# Reading a minibinder interface on an AlpA family regulator

Our target was an AlpA family transcriptional regulator from Rhodobacterales, possibly a single domain of the protein. The binding site spanned a helical surface and the neighboring strands and loops.

Here is the target sequence: MTALTNSTAIPAEPPKFSPAALVPNALLRTPDVCAVTGMARPTLYEAMAKGIFPRPIKLGEKSSAWGAAEVNMWCAYRLAGKTEDQLKTLVIELTEARKHCA

And here is the starting minibinder, 92 residues long: SYTLTLIDENGEEIETTLVRMEEYDKEDGKFFLEFKSKDGSTIVILATKKGDSVSVSIFDDDNPEMFPPYKLKDAEQAERLKRIIAAFLAAQ

Predicted starting complex, target first:
Amino acid sequence: MTALTNSTAIPAEPPKFSPAALVPNALLRTPDVCAVTGMARPTLYEAMAKGIFPRPIKLGEKSSAWGAAEVNMWCAYRLAGKTEDQLKTLVIELTEARKHCA
Amino acid sequence: SYTLTLIDENGEEIETTLVRMEEYDKEDGKFFLEFKSKDGSTIVILATKKGDSVSVSIFDDDNPEMFPPYKLKDAEQAERLKRIIAAFLAAQ
């Protein structure tokens, strides 16, 4: 009952977030995010309520999406065993980075 | 159908109608409820029932903030929510 670690696949520190790295990025709808993260829809909403998963952007009147790079970075943090406080910090950084994409 | 009235950040009433719900954590009494407002917005309520009380987190899927300062209009709406949950559990 041990944690098996394969350090060659996941870096100890995620790559530094760069707004330029988001272009072009896929935009993921809720079903895609659930599939990629392994979270059921209620779990996804709870994570957003706790501030440990980023909020979506609005695509139109009744549609929302997330950037694939943001979701992938979040998954990397989870695989690395980051704490909830570290996830909250990541969410703030990802959300702020959206303002700097040009 | 079941309805709830919420209050938005400006004090304006938002009338909603239940579309679907599920219990997603039976041990902790957690429920996922999806409502539709009159203007067609999807409102999600996460509810935790503990004894005779209920606490909520309210989301507006059509608002990028996802957490506008919405709340249940009054104690009557909280009682309605408890009745919705009770009816759901009785039907399981």
């Amino acid at each position: 009952m041990t944690a098996l670690t394969n350090s060659t696949a996941i870096p100890a520190e995620p790559p530094k977030f760069s707004p330029a790295a988001l272009v072009p990025n896929a935009l993921l709808r809720t079903p895609d995010v659930c599939a990629v993260t392994g979270m059921a829809r209620p779990t996804l909403y709870e994570a957003m309520a706790k501030g440990i998963f980023p909020r979506p952007i609005k695509l139109g009147e009744k549609s929302s999406a997330w950037g694939a790079a943001e979701v992938n970075m979040w998954c990397a943090y989870r695989l690395a065993g980051k704490t909830e406080d570290q996830l909250k910090t990541l969410v703030i950084e990802l959300t702020e980075a959206r303002k700097h994409c040009a | 159908s079941y309805t709830l009235t919420l209050i938005d950040e400006n004090g304006e009433e938002i009338e909603t109608t239940l579309v679907r719900m599920e219990e997603y954590d039976k041990e902790d009494g957690k429920f996922f409820l999806e409502f539709k407002s009159k203007d067609g917005s999807t409102i999600v309520i996460l509810a935790t029932k503990k004894g005779d009380s209920v606490s909520v987190s309210i989301f507006d899927d059509d608002n990028p903030e996802m957490f506008p300062p919405y709340k249940l209009k009054d104690a009557e709406q909280a009682e309605r929510l408890k009745r919705i949950i009770a009816a759901f559990l009785a039907a399981q």

Every structure, and every gain, loss or tie, was estimated by computation rather than measured. Each mutant was built on the best design so far, the current lead, and compared with it.

At the start, the binder's strands lay against target Arg41, Pro42, Tyr45, Glu46 and Ala49, while a binder loop reached toward target Arg55, Lys58 and Lys62.

## 1. Leu46Phe + Asp62Val

Binder Leu46, on a strand, rested against target Tyr45 and Glu46. Binder Asp62, in the loop, touched target Lys62 and made a backbone hydrogen bond to Lys58. With Leu46Phe + Asp62Val, predicted affinity was far lower. The model could not place the binder reliably. The larger ring may have crowded the helix, but we cannot separate the two mutations.

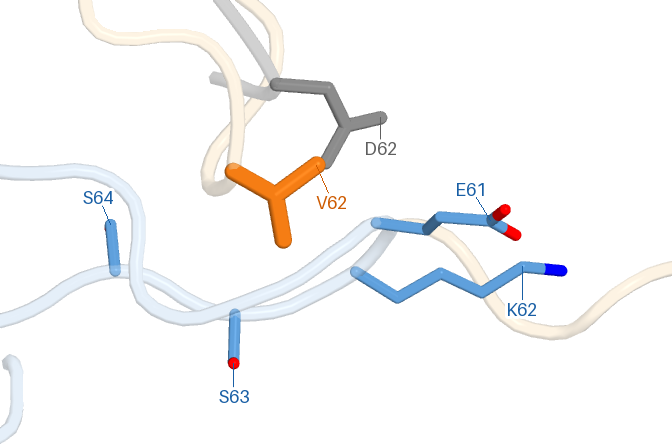
Asp62Val is shown with the old side chain in gray, the new one in orange, and target Glu61, Lys62, Ser63 and Ser64 in blue. The close-ups each come from a single predicted structure, whose polar contacts are dashed; the discussion ignores those that don't recur across predictions.

## 2. Asp62Leu

Asp62Leu put a hydrophobic side chain in place of the acid beside target Lys58 and Lys62. It was predicted to be harmless, with no gain, so the current lead stayed. Leucine kept the backbone bond and touched target Glu61 as well as Lys62, although binder Asp39 lost its backbone bond to Lys62. The negative charge seemed dispensable here.

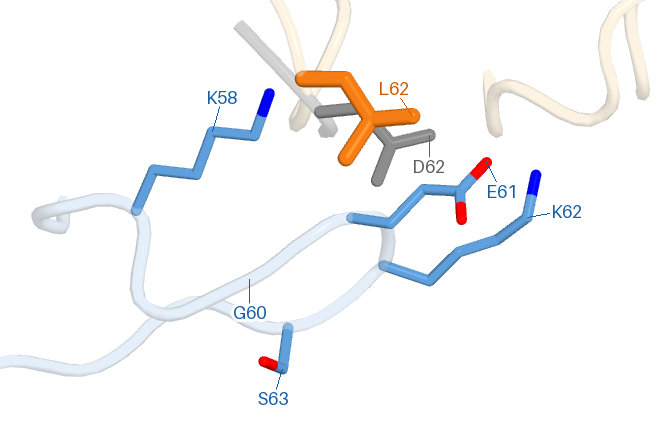
Asp62Leu is shown with target Lys58, Glu61 and Lys62.

## 3. Asp62Arg

What about reversing the charge next to those same target lysines? With Asp62Arg, predicted affinity was essentially unchanged, and the mutation was not kept. Arginine made the contacts leucine had made, while binder Asp61 lost its hydrogen bond to target Tyr45. A bond made through the backbone can survive very different side chains, which may explain the tolerance.

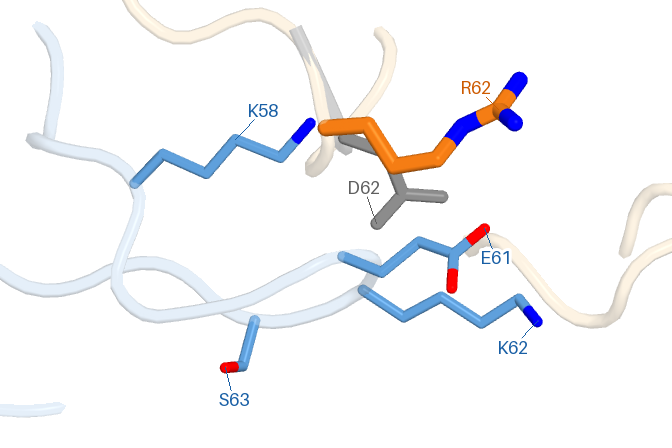
Asp62Arg appears beside target Lys58, Glu61, Lys62 and Ser63.

## 4. Phe32Tyr

Binder Phe32 lay against target Arg41, Pro42 and Tyr45, and Phe32Tyr added a hydroxyl to its ring. This was computed to be neutral, so phenylalanine stayed. Tyrosine preserved the packing and hydrogen-bonded to Arg41, and binder Met66 reached target Tyr45. Perhaps the new bond only repaid the cost of taking the hydroxyl out of water.

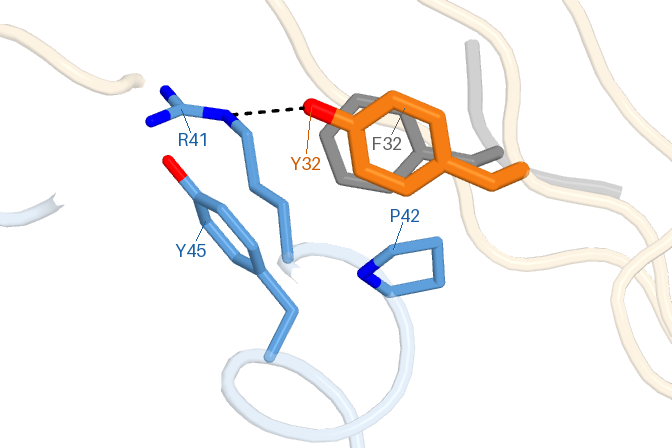
Phe32Tyr is drawn with target Arg41, Pro42 and Tyr45.

## 5. Val44Ile + Ser57Thr

On adjacent binder strands, Val44 touched target Tyr45 and Ser57 just grazed target Ala49. Val44Ile + Ser57Thr added a carbon to each. The mutant was more likely to bind, by the model, and became the current lead. Both residues kept the same partners, so the contacts did not explain the gain. A snugger fit or threonine's preference for strands could have contributed, but neither mutation can take the credit alone.

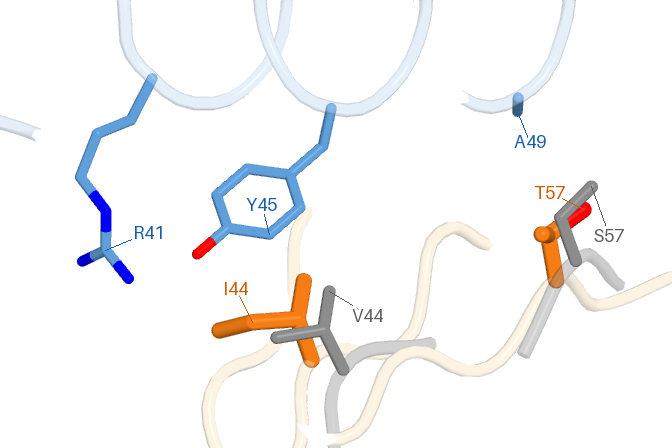
Val44Ile + Ser57Thr is shown with target Arg41, Tyr45 and Ala49.

## 6. Phe67Val

In the current lead, the loop residue Phe67 leaned on target Met48 and Arg55. Shrinking it with Phe67Val was computed to be favorable, and the mutation was carried forward.

Valine hardly reached Arg55, but the contacts around it shifted. Binder Phe59 now packed against that arginine, binder Pro64 made a backbone hydrogen bond to it, and binder Asn63 bonded to target Lys58. In exchange, binder Asp61 lost its backbone bond to target Ser64, and Pro64 left Lys58. Removing the ring plausibly let the loop settle better.

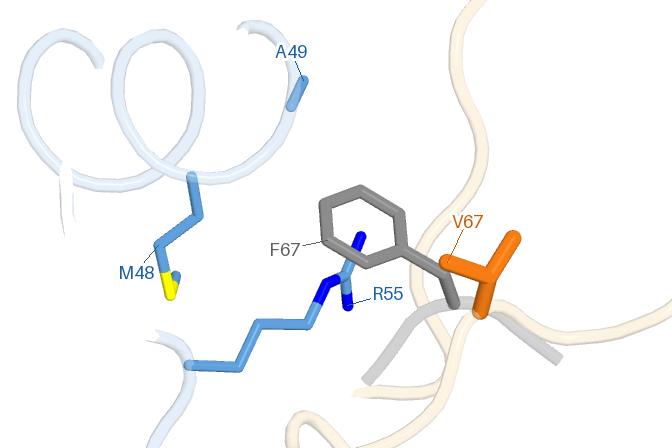
Phe67Val appears with target Met48, Ala49 and Arg55.

## 7. Arg20Glu + Asp62Glu

Binder Arg20 sat near another positive charge, target Arg41, while binder Asp62 still contacted target Lys58 and Lys62. Arg20Glu + Asp62Glu made both glutamates. Predicted affinity was lower, and the pair was dropped.

Glu20 only brushed Arg41, forming no salt bridge, and Glu62 lost the backbone bond to Lys58. Binder Phe59 and Pro64 let go of target Arg55, with Pro64 now touching target Ile57 and Lys58. Disturbing the loop may have outweighed any relief of repulsion, though neither mutation was tested alone.

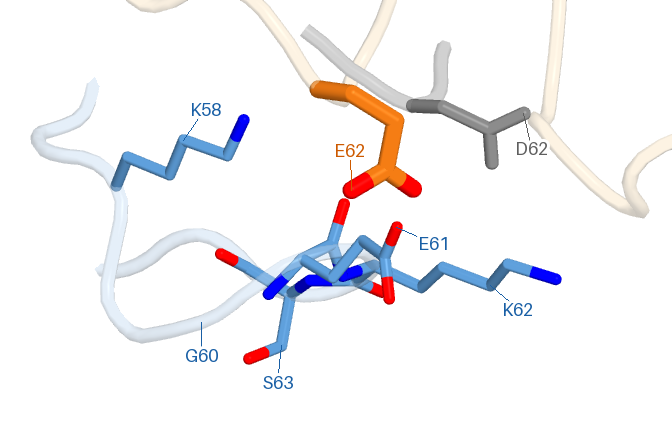
Asp62Glu is shown with target Lys58, Glu61 and Lys62.

## 8. Glu65Trp

Binder Glu65 lay along target Lys58, and Glu65Trp replaced it with a large aromatic. The mutant was much less likely to bind, by the model. Tryptophan still touched Lys58, but the backbone bonds from binder Asp62 to Lys58 and from binder Pro64 to target Arg55 disappeared. A flexible acid probably suited this positively charged patch better than a bulky ring.

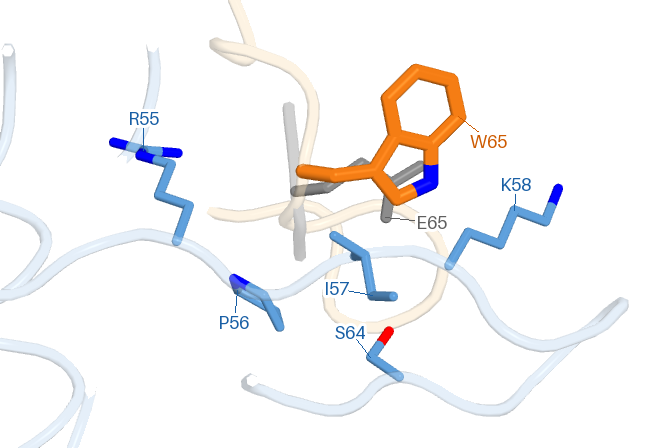
Glu65Trp is drawn among target Arg55, Pro56, Ile57, Lys58 and Ser64.

## 9. Leu46Val

Back on the sheet, Leu46Val shortened the binder side chain resting on target Tyr45 and Glu46. It was predicted to be very harmful. Valine kept both partners, and binder Tyr24 even gained a hydrogen bond to target Glu46, so the contacts alone offered no explanation. Leucine's longer reach may have filled the space more closely.

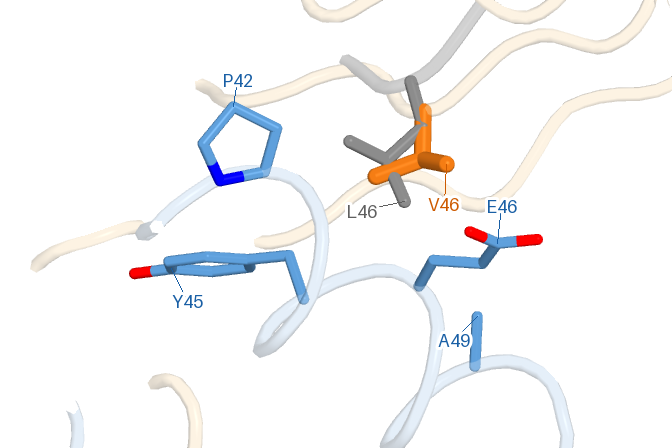
Leu46Val is shown with target Pro42, Tyr45, Glu46 and Ala49.

## 10. Tyr24Leu

Binder Tyr24 covered target Pro42 and Glu46, and Tyr24Leu traded its ring for a shorter aliphatic group. Predicted affinity was much lower. Leucine reached only Pro42, and binder Lys30 also stopped packing against target Glu46. The tyrosine seemed both to span this part of the helix and to support its neighbor.

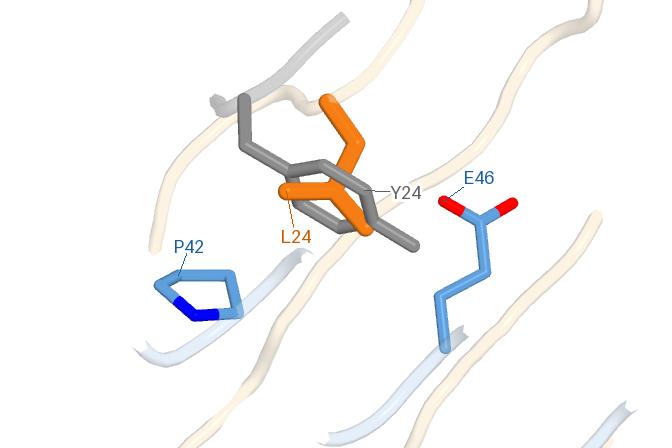
Tyr24Leu appears beside target Pro42 and Glu46.

## 11. Phe59Tyr

Binder Phe59 nestled among target Tyr45, Met48, Ala49 and Arg55. Adding a hydroxyl through Phe59Tyr was computed to be strongly unfavorable. The tyrosine hydrogen-bonded to the backbone of Tyr45 and Ala49 but packed only against Tyr45, and binder Pro64 lost its bond to Arg55. Accommodating the hydroxyl likely displaced the ring, at a cost the new bonds could not cover.

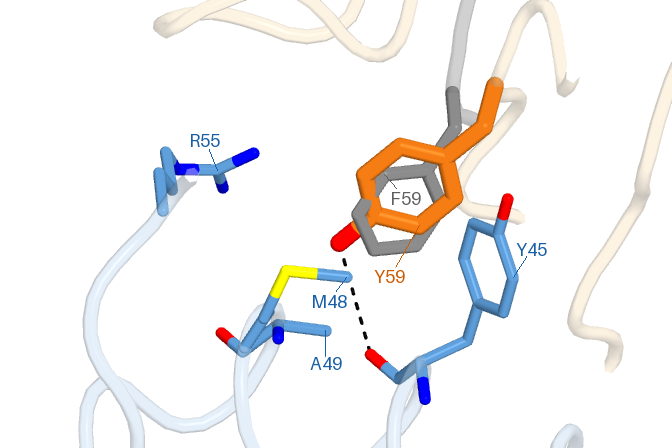
Phe59Tyr is drawn with target Tyr45, Met48, Ala49 and Arg55.

## 12. Glu65Tyr

Glu65Tyr placed a smaller aromatic than tryptophan where the binder's glutamate touched target Lys58. By the model, this mutant was far less likely to bind. Tyrosine found no lasting contact with the target, suggesting again that a neutral ring was a poor substitute for the acid.

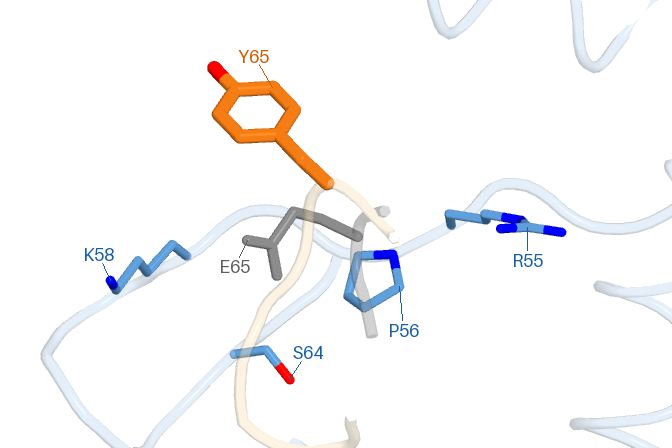
Glu65Tyr is shown with target Arg55, Pro56, Lys58 and Ser64.

## 13. Leu46Glu

Leu46Glu introduced a charge where the binder's leucine met target Tyr45 and Glu46. The change was computed to be highly unfavorable. The new glutamate kept both partners and bonded to the backbone of target Glu46. Binder Asp62 and Glu65 gained salt bridges to target Lys62 and Lys58, respectively, but binder Phe59 lost target Met48 and Arg55. Partly burying an acid beside another acid was probably costly.

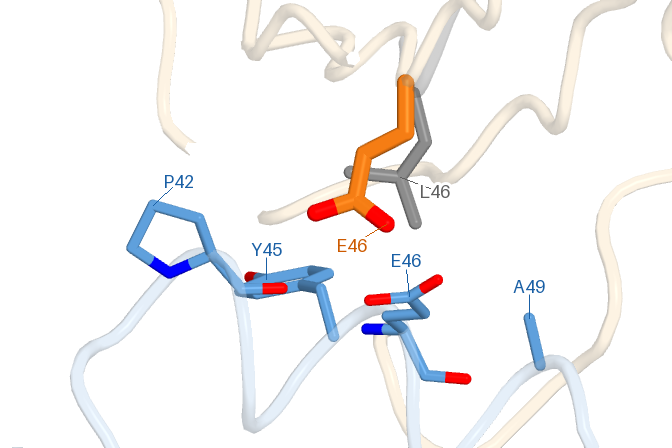
Binder Leu46Glu appears with target Pro42, Tyr45, Glu46 and Ala49.

## 14. Phe59Gln

Phe59Gln put a flexible amide in place of the binder ring that contacted target Tyr45, Met48, Ala49 and Arg55. Predicted affinity was lower. Glutamine touched Tyr45 and hydrogen-bonded to Arg55, but gave up Met48 and Ala49. As with tyrosine, polar bonding apparently could not replace broad hydrophobic packing.

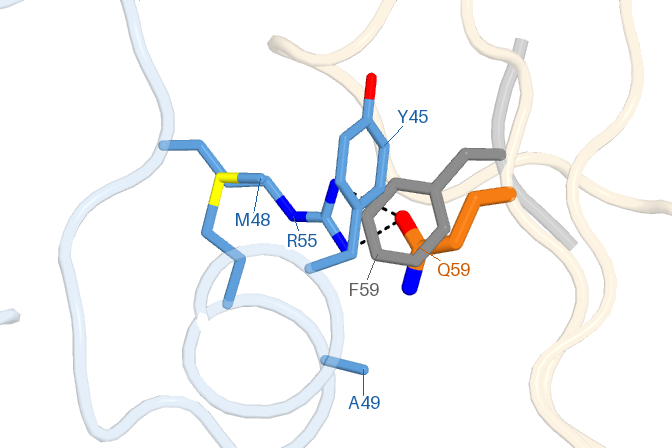
Phe59Gln is shown among target Tyr45, Met48, Ala49 and Arg55.

## 15. Lys30Thr + Ile44Val

Binder Lys30 lay against target Glu46 and formed a salt bridge with it, while binder Ile44 touched target Tyr45. Lys30Thr + Ile44Val removed the charge and restored the original valine. Together they were predicted to be severely harmful, and no dependable bound structure emerged. The lost salt bridge was a reasonable suspect, since earlier designs had docked with valine, but its effect was not isolated.

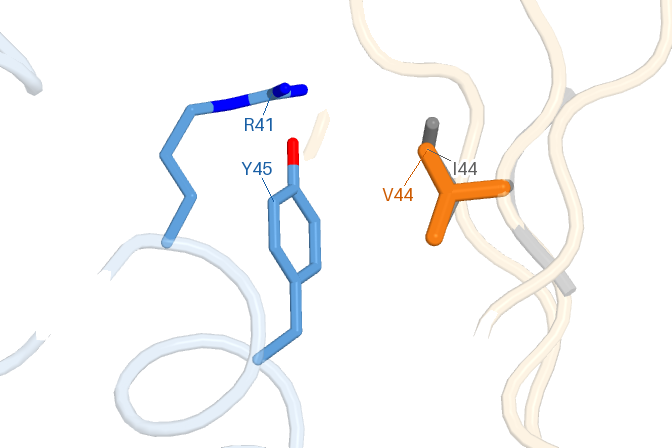
Ile44Val is drawn with target Arg41 and Tyr45.

## 16. Leu46Ala

Leu46Ala cut the binder side chain facing target Tyr45 and Glu46 down to a methyl group. Predicted affinity came out far lower. Alanine merely grazed target Pro42, and binder Glu22, Lys30 and Ile44 lost their packing against target Pro42, Glu46 and Tyr45, respectively. Binder Glu65 gained a salt bridge to target Lys58, but leucine seemed necessary to seat the sheet on the helix.

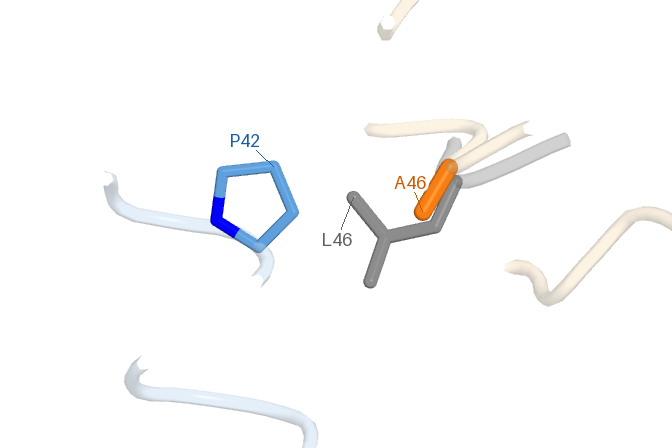
Leu46Ala is shown near target Pro42, with the old binder superimposed on the new pose.

## 17. Pro68Asn

Binder Pro68 sat in the loop without any persistent target contact. Pro68Asn was predicted to be helpful, and this mutant became the current lead. Asparagine had no stable partner on the target either. However, binder Glu65 gained a salt bridge to target Lys58 and a hydrogen bond to target Ser64, while binder Asp62 lost its backbone bond to Lys58. Releasing proline's constraint on the backbone may have let the loop reposition.

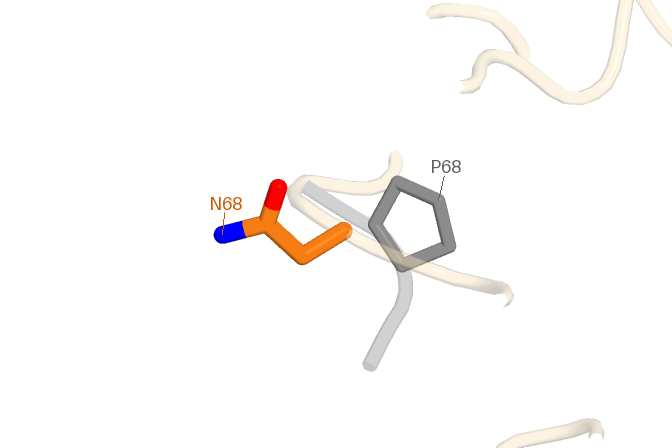
Pro68Asn is shown with no target residue near enough to draw.

## 18. Glu65Lys

Binder Glu65 now touched target Pro56, paired with Lys58 and bonded to Ser64. Reversing its charge with Glu65Lys was computed to be very unfavorable. Lysine made only a backbone bond to target Arg55. Binder Asn63 lost its bond to Lys58, and binder Val67 left Arg55. Repulsion probably contributed, and all three replacements at this position pointed to a preference for the acid.

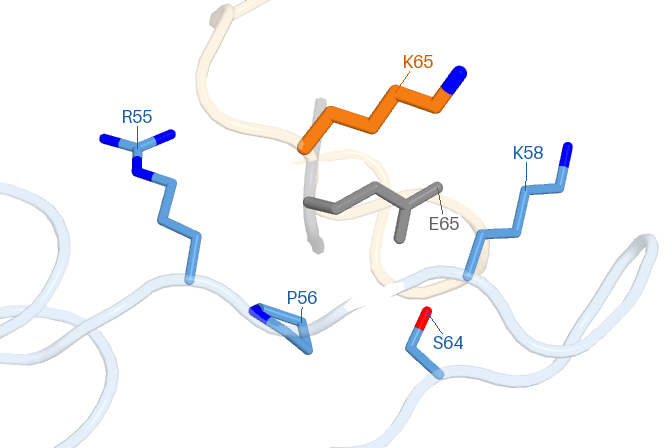
Glu65Lys appears with target Arg55, Pro56, Lys58 and Ser64.

## 19. Glu22Trp + Lys30Arg

Binder Glu22 rested on target Pro42, and binder Lys30 paired with target Glu46. Glu22Trp + Lys30Arg enlarged both side chains. The mutant was much less likely to bind, by the model. Both new residues kept the old contacts, but target Arg41 lost its salt bridge with binder Glu34 and no longer lay near binder Arg20. The added bulk may have shifted this edge of the interface, with either mutation possibly responsible.

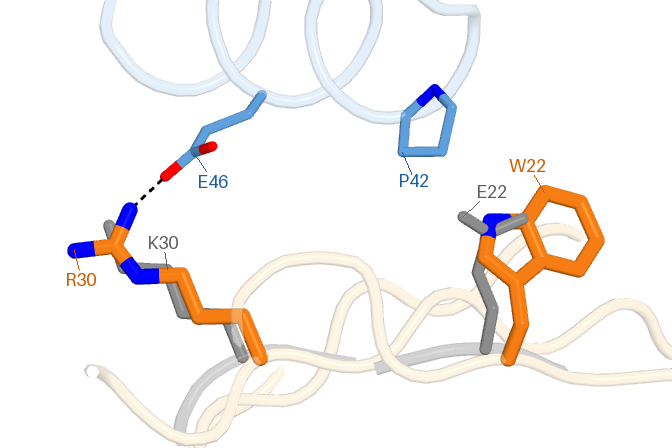
Glu22Trp + Lys30Arg is drawn with target Pro42 and Glu46.

## What the predictions favored

The best design was mutant 17, carrying Val44Ile + Ser57Thr + Phe67Val + Pro68Asn. Its predicted affinity was far higher than that of the starting design, and its interface was modelled with confidence.

Here is its sequence: SYTLTLIDENGEEIETTLVRMEEYDKEDGKFFLEFKSKDGSTIIILATKKGDSVSVTIFDDDNPEMVNPYKLKDAEQAERLKRIIAAFLAAQ

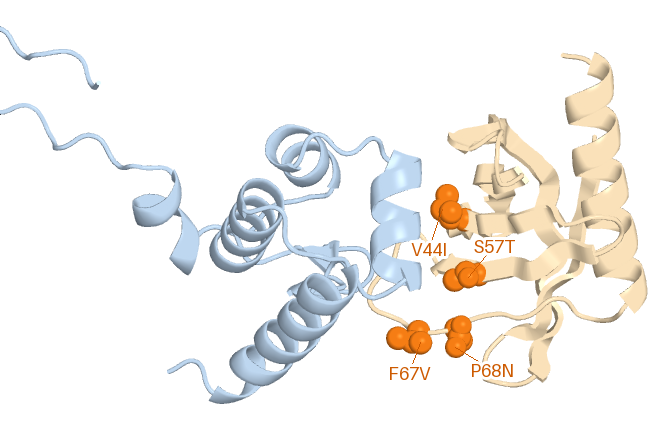
The whole final complex is shown with the target in pale blue, the binder in pale orange, and side chains that differ from the start as orange spheres.

So what did this target want? The predictions favored a closely fitted hydrophobic surface around target Tyr45. On the binder, that meant leucine at 46, phenylalanine at 59, either phenylalanine or tyrosine at 32, and Ile44 together with Thr57. At the rim, they favored binder Tyr24 across target Pro42 and Glu46. The best design also kept complementary charges, with binder Lys30 facing target Glu46, and binder Glu34 and Asp61 facing target Arg41.

In the binder loop, the predictions favored glutamate at 65 beside target Lys58, valine over phenylalanine at 67, and asparagine over proline at 68, the latter two apparently acting through their neighbors. Position 62 tolerated leucine or arginine.

The changes to avoid, by the model, were shrinking or charging binder Leu46, shortening Tyr24, putting a ring or a positive charge at 65, and trading the packing of Phe59 for hydrogen bonds.